The binder, a nanobody, covers a patch of helices, a short strand and adjoining loops on the large ribosomal subunit protein uL23 from Nitrososphaeria. The surface mixes hydrophobic side chains with a threonine and a few charged residues. All structures and outcomes described here are computed predictions, and none comes from an experiment.

The target sequence is: MSKETTTKAAASAAEPKKEAPKKEANATAAPTISMTAEEATSLIIAPYVTEKTFNQIEKENKLAFIVAEKASKKEIIEAIQILYEAEATEVNTTRTIRGKKAFVRFKAPEGARDLATKLGLV

The starting nanobody is: EVQLQESGGGLVQAGGSLRLSCAASGSSLKNYLLGWYRQAPGKQREVVAVITMGGRATYVDSVKGRFTISRDNAKNTVYLQMNSLKPEDTAVYYCNVINLLNPRYKEWGKGTLVTVSS

Here is the predicted structure of the unmutated complex.
Amino acid sequence: MSKETTTKAAASAAEPKKEAPKKEANATAAPTISMTAEEATSLIIAPYVTEKTFNQIEKENKLAFIVAEKASKKEIIEAIQILYEAEATEVNTTRTIRGKKAFVRFKAPEGARDLATKLGLV
Amino acid sequence: EVQLQESGGGLVQAGGSLRLSCAASGSSLKNYLLGWYRQAPGKQREVVAVITMGGRATYVDSVKGRFTISRDNAKNTVYLQMNSLKPEDTAVYYCNVINLLNPRYKEWGKGTLVTVSS
Repeated sequence: MSKETTTKAAASAAEPKKEAPKKEANATAAPTISMTAEEATSLIIAPYVTEKTFNQIEKENKLAFIVAEKASKKEIIEAIQILYEAEATEVNTTRTIRGKKAFVRFKAPEGARDLATKLGLV
Repeated sequence: EVQLQESGGGLVQAGGSLRLSCAASGSSLKNYLLGWYRQAPGKQREVVAVITMGGRATYVDSVKGRFTISRDNAKNTVYLQMNSLKPEDTAVYYCNVINLLNPRYKEWGKGTLVTVSS
């Protein structure tokens, strides 16, 4: 018995409508790049906490991540929303010999602290 | 290292229900992104459902309203309740766990077969 399967799960399944519209719910279009949770995990390699980045959590509401070399700032913002349920307002990136670092500022007050606490980083 | 054990698959008639379980050992799943994927014969593996650390679930359109993913961190287990099953849901179902502290490391279960007959 032969069954033809038409499967489109990956492209549409990860759209988190209920995840709080951290992009301020402005009429600005949804992110122009839609991605699945699987794609998001390929972009975010790990949160990154050192003595320097720890101060940024408290003083600048920023949390650092190691990200894929090819990840754009827009992709990083979307991936963070999908994986960590946190809205970012700003991302700055720096390439280093050991990888690309992304410094993510959060919209929610204390958003970086809250996420770091949930992950057990602080 | 996380080891995963799936259960709950089997043969069921269309319209029926099954509950899949994936129990983890070796580490707590609380900091993990958890999911169910499936692969039908001759097809690529596709996502079915994903649930975040905070419990927010997302689903592929073809299963919305019929399937529910949930997690029980105390039992270190992720579930997939599958209702109103259709023959096109026939596939091997895999649980997947992704460590959000180190997302490059993903663990997959060995799969459990779900067969839906008409």

Residues are numbered sequentially along each chain, not by an antibody scheme. Every replacement is in the binder, and each candidate is built on the running best and compared with it. At the outset, binder CDR1 grazes target K118 and L119, CDR2 reaches those residues as well as A37 and E85, and CDR3 lies against target T41, L83, Y84, L119 and L121.

The first candidate carries I98K in CDR3, and its predicted affinity is lower. Lysine rests on target T41 as isoleucine does, but the binder shifts. Binder K106 loses its hydrogen bond to T41, while binder R56 gains a backbone hydrogen bond to target E85 and binder P103 meets target A46. A charge may fit this spot less comfortably than a hydrocarbon does.

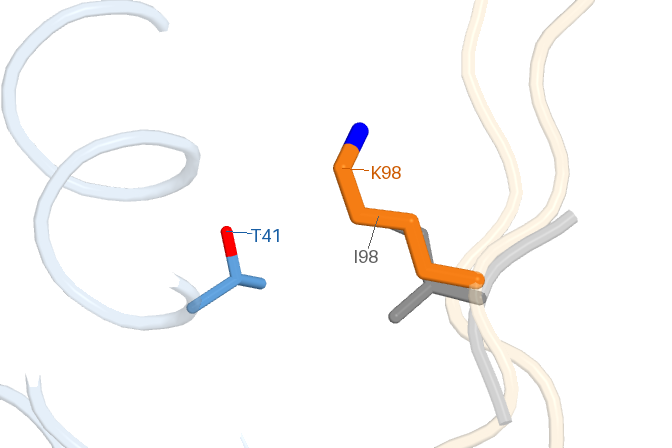
I98K beside target T41, with the old side chain in gray, the new one in orange and target residues in blue. Here and below, any dashes link polar atoms that lie close in one sampled model; some don't hold up in repeat predictions, and the text doesn't count them.

With L100N and N102W together in CDR3, computed binding drops sharply. Binder L100 normally packs against target L83 and Y84 and makes a backbone hydrogen bond to Y84, whereas N102 only brushes target I45. The candidate has no reliable docked structure. Losing hydrophobic packing or adding a bulky ring could each be responsible.

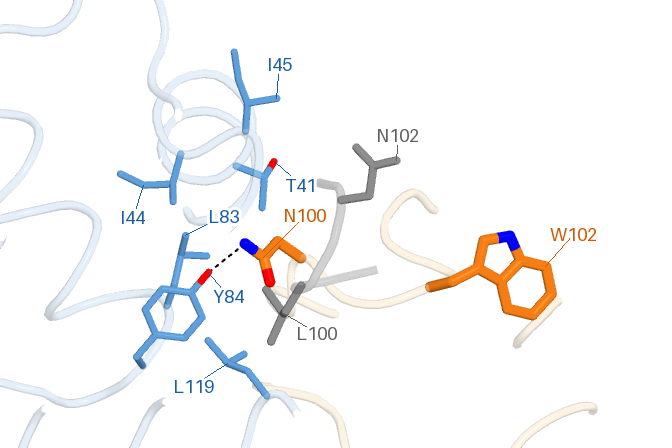
L100N and N102W with target T41, I44, I45, L83, Y84 and L119.

L100I alone is predicted to be very damaging, and the binder can no longer be placed with confidence. Isoleucine is as hydrophobic as leucine but branches nearer the backbone, so the fit against target L83 and Y84 seems to depend on shape as well as greasiness.

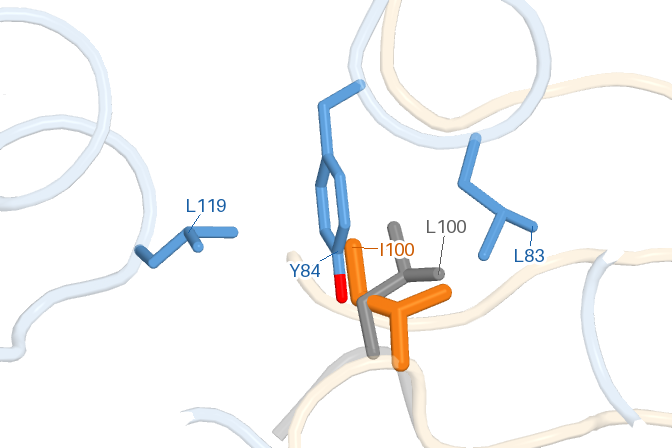
L100I with target L83, Y84 and L119.

Combining N31L in CDR1 with T52Y in CDR2 raises predicted affinity. Binder N31 scarcely reaches target K118 and L119, but leucine settles against L119. Tyrosine trades the hydrogen bond between binder T52 and target E85 for one to the backbone of target I82, and its ring lies against I82, Y84 and E85. As the binder shifts, its L33 meets target L83 and its L101 leaves target L121. Broader nonpolar contact plausibly explains the gain, though neither replacement can be credited separately. Both enter the running best.

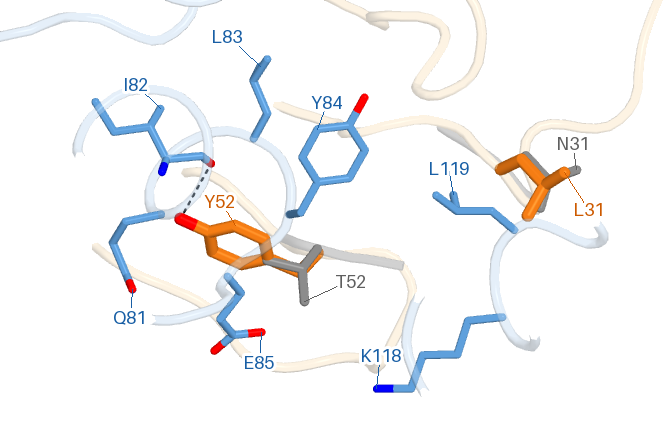
T52Y and N31L with target Q81, I82, L83, Y84, E85, K118 and L119, the old binder laid onto the new pose.

The next candidate pairs R56W in CDR2 with L100I and is predicted to bind far worse, with no dependable binding pose. Tryptophan cannot make the salt bridge that binder R56 forms with target E85. However, L100I is already damaging by itself in the starting design, so this says little about position 56.

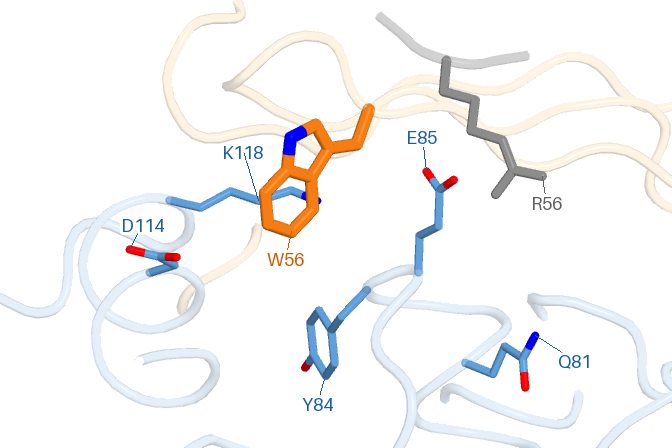
R56W with target Q81, Y84, E85, D114 and K118.

For L33I in CDR1 together with Y52I, the predicted effect is strongly negative. In the running best, binder L33 leans on target L83, and Y52 spans target I82, Y84 and E85. With two isoleucines, the docking becomes uncertain. Removing the ring and its hydroxyl is a plausible cause, but the two changes are not separated here.

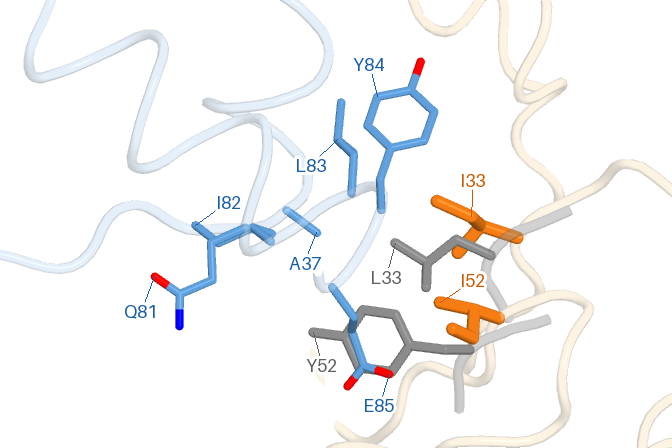
Y52I and L33I with target A37, Q81, I82, L83, Y84 and E85.

I98K, now made in the design containing L31 and Y52, sends computed binding steeply down. The isoleucine here touches both target A37 and T41, and the lysine version yields no trustworthy complex. These small, uncharged neighbours offer nothing to balance a positive charge.

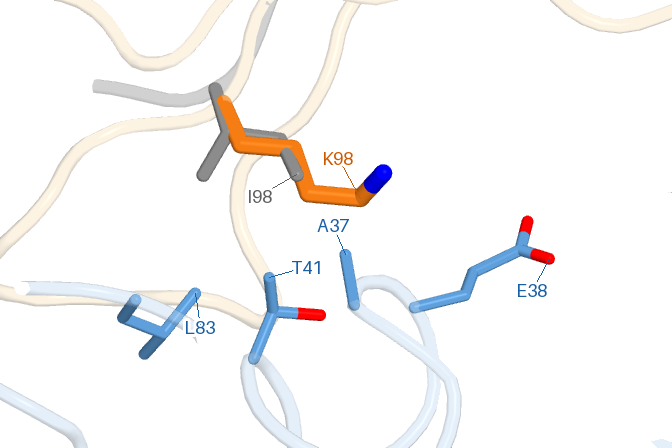
I98K with target A37, E38, T41 and L83, the variant laid onto the earlier design's pose.

L33V is predicted to be advantageous. The shorter valine only grazes target L83, on which leucine packs, and binder Y52 loses its hydrogen bond to the backbone of target I82. These losses do not explain the gain, although a smaller side chain might relieve crowding. V33 joins the running best.

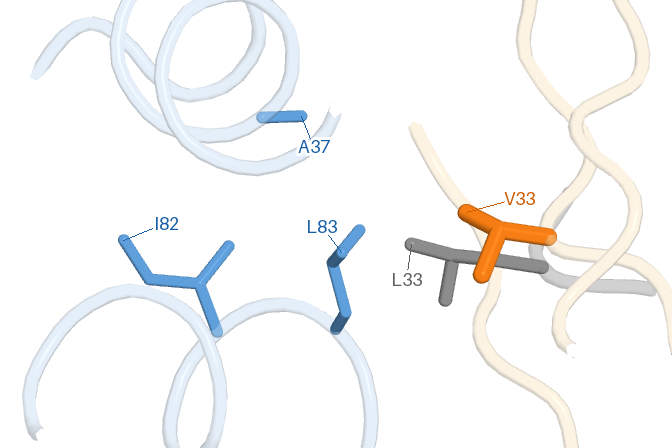
L33V with target A37, I82 and L83.

With Y52L, predicted affinity is much lower. Tyrosine now covers target I82, L83 and E85, while leucine retains only E85 and the binder moves. Since the tyrosine's hydrogen bond is already absent, its value probably lies in the reach and flat surface of the ring. That would also fit the result for the candidate containing Y52I.

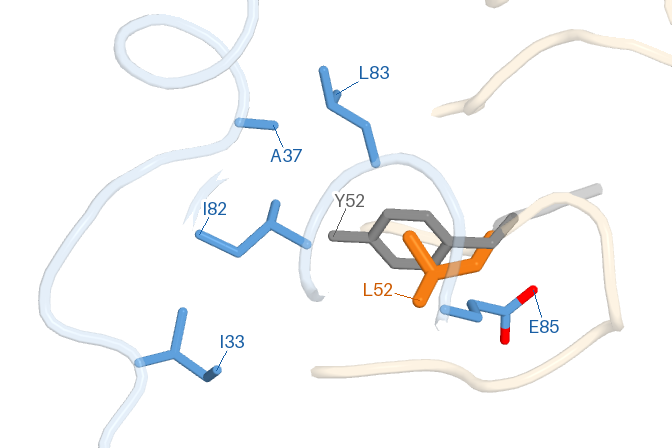
Y52L with target I33, A37, I82, L83 and E85.

The I98Y candidate is predicted to bind much worse. Isoleucine's contact with target T41 gives way to a complex too uncertain to interpret. Taken with lysine, tyrosine suggests that this position accommodates a compact nonpolar side chain more readily than a long one with a polar tip.

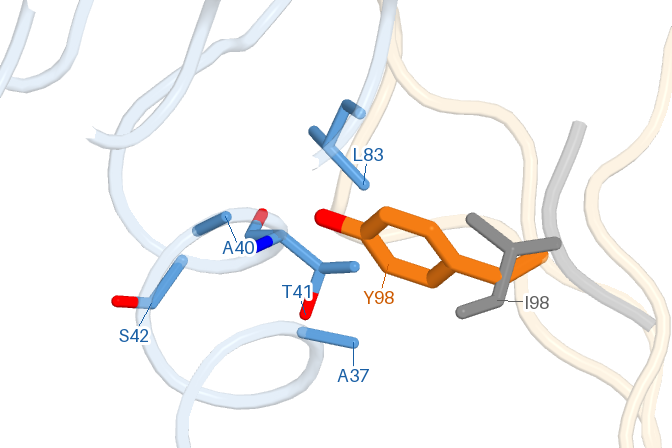
I98Y with target A37, A40, T41, S42 and L83, the variant laid onto the earlier design's pose.

Making L101G in CDR3 has a large negative predicted effect. Leucine packs against target L119, but glycine makes only glancing contact with L119 and target P47. The binder shifts, and its M53 also loses L119, while its P103 picks up target I45. Removing the side chain likely breaks up the hydrophobic cluster around L119 and may loosen the loop.

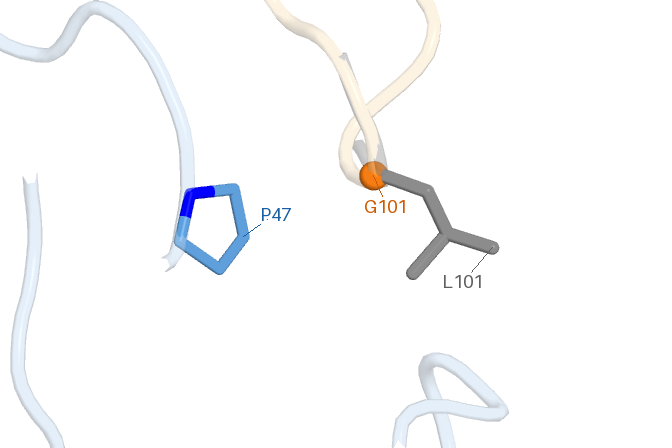
L101G with target P47, the old binder laid onto the new pose.

When L31N, which restores the starting residue, is combined with P103L in CDR3, computed binding falls a long way. Beforehand, binder L31 contacts target L119, and P103 sits against target T41, I44 and L83. Afterwards the binder is repositioned and neither new residue keeps a consistent hold on the target. This pair alone cannot show which change is responsible.

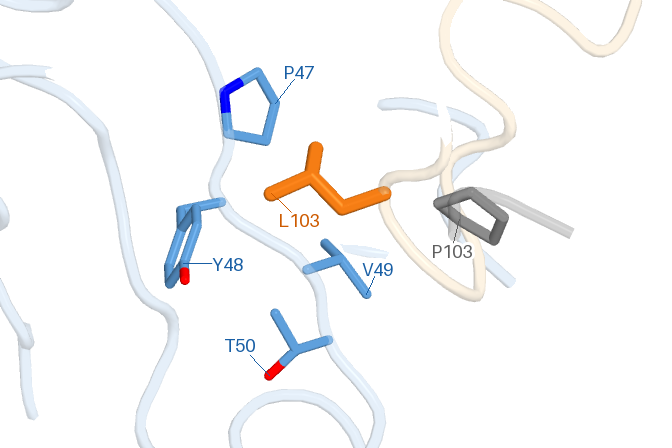
P103L with target P47, Y48, V49 and T50, the old binder laid onto the new pose.

P103L by itself is predicted to bind better. Leucine keeps proline's contacts with target T41, I44 and L83, adds packing on target I45, and forms a hydrogen bond between its own backbone and that of I45. Unlike proline, leucine has a backbone NH to donate, which may help it pair with this strand. The result also implicates L31N in the previous loss, at least in that combination. L103 is carried into the running best.

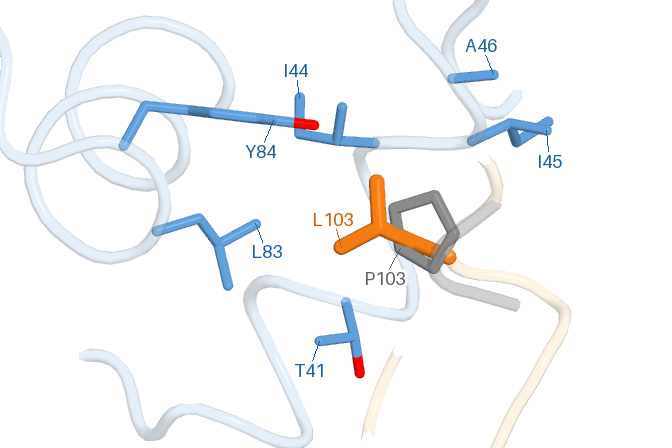
P103L with target T41, I44, I45, A46, L83 and Y84, the old binder laid onto the new pose.

At the neighbouring CDR3 position, R104P is predicted to be severely damaging. Arginine lies against target I45, and with proline no convincing pose emerges. Proline removes a long side chain and restricts the backbone, which could disturb the adjacent pairing of binder L103 with target I45.

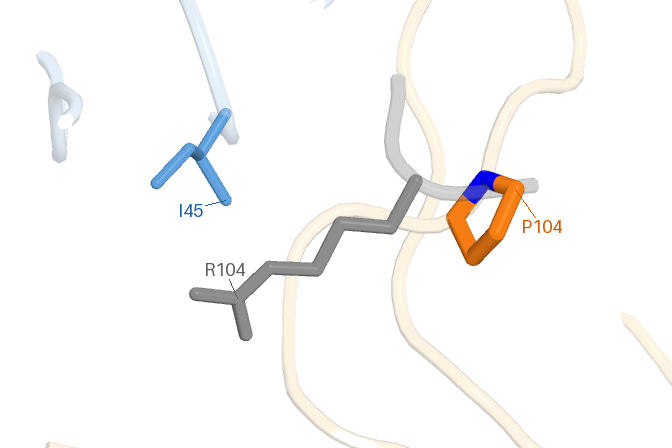
R104P with target I45.

Introducing I98K into the design containing V33 and L103 leaves predicted affinity far lower. Isoleucine still packs on target T41, and the lysine candidate cannot be docked reliably. The changes nearby evidently do not make this site hospitable to lysine.

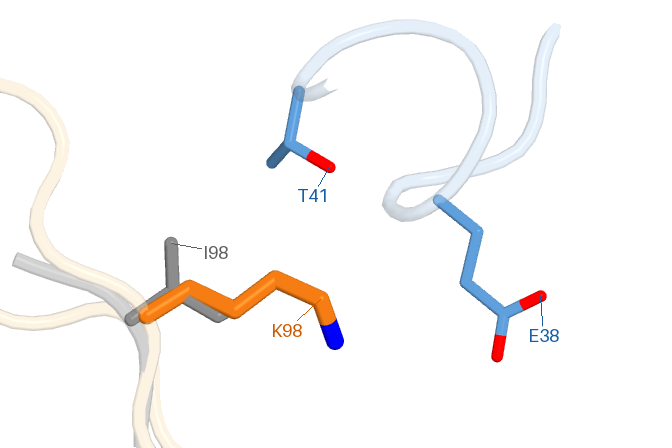
I98K with target E38 and T41, the variant laid onto the earlier design's pose.

With L101F, computed binding goes down heavily. Phenylalanine is hydrophobic like the leucine that contacts target L119, yet the model finds no secure placement for the binder. Alongside glycine, this suggests a narrow size preference, with too little side chain leaving a gap and a rigid ring fitting poorly.

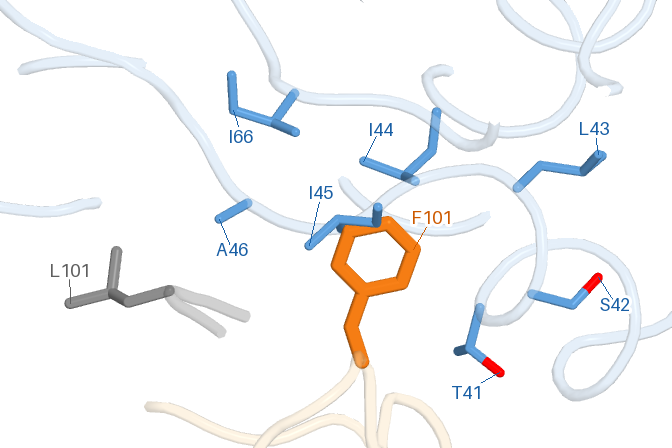
L101F with target T41, S42, L43, I44, I45, A46 and I66, the variant laid onto the earlier design's pose.

The overall best design carries N31L, L33V, T52Y and P103L. It is predicted to bind far better than the starting nanobody, and its interface is modelled with confidence.

Its sequence is: EVQLQESGGGLVQAGGSLRLSCAASGSSLKLYVLGWYRQAPGKQREVVAVIYMGGRATYVDSVKGRFTISRDNAKNTVYLQMNSLKPEDTAVYYCNVINLLNLRYKEWGKGTLVTVSS

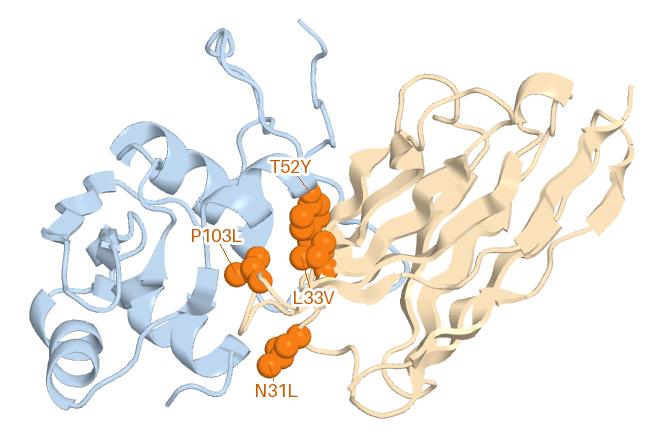
The whole final complex, with the target in pale blue, the binder in pale orange and the side chains that differ from the start as orange spheres.

For this target, the predictions favor well-fitted hydrophobic side chains supported by backbone hydrogen bonds. Leucines at binder positions 31 and 101 cover target L119 together with binder M53. Leucine at 100 packs on target L83 and Y84, with a backbone hydrogen bond to Y84, and leucine at 103 spans target T41, I44, I45 and L83 while pairing with the I45 backbone. In CDR2, the predictions favor tyrosine at 52 over target I82, L83 and E85, and in CDR1, valine rather than leucine at 33. Target T41 is best served by isoleucine at binder position 98, with binder K106 supplying a hydrogen bond.

The predictions disfavor lysine or tyrosine at 98, glycine or phenylalanine at 101, proline at 104 and a smaller aliphatic residue in place of the ring at 52. Even isoleucine for leucine at 100 is predicted to be costly, so side chains on this surface appear to need a matching shape as much as a nonpolar character.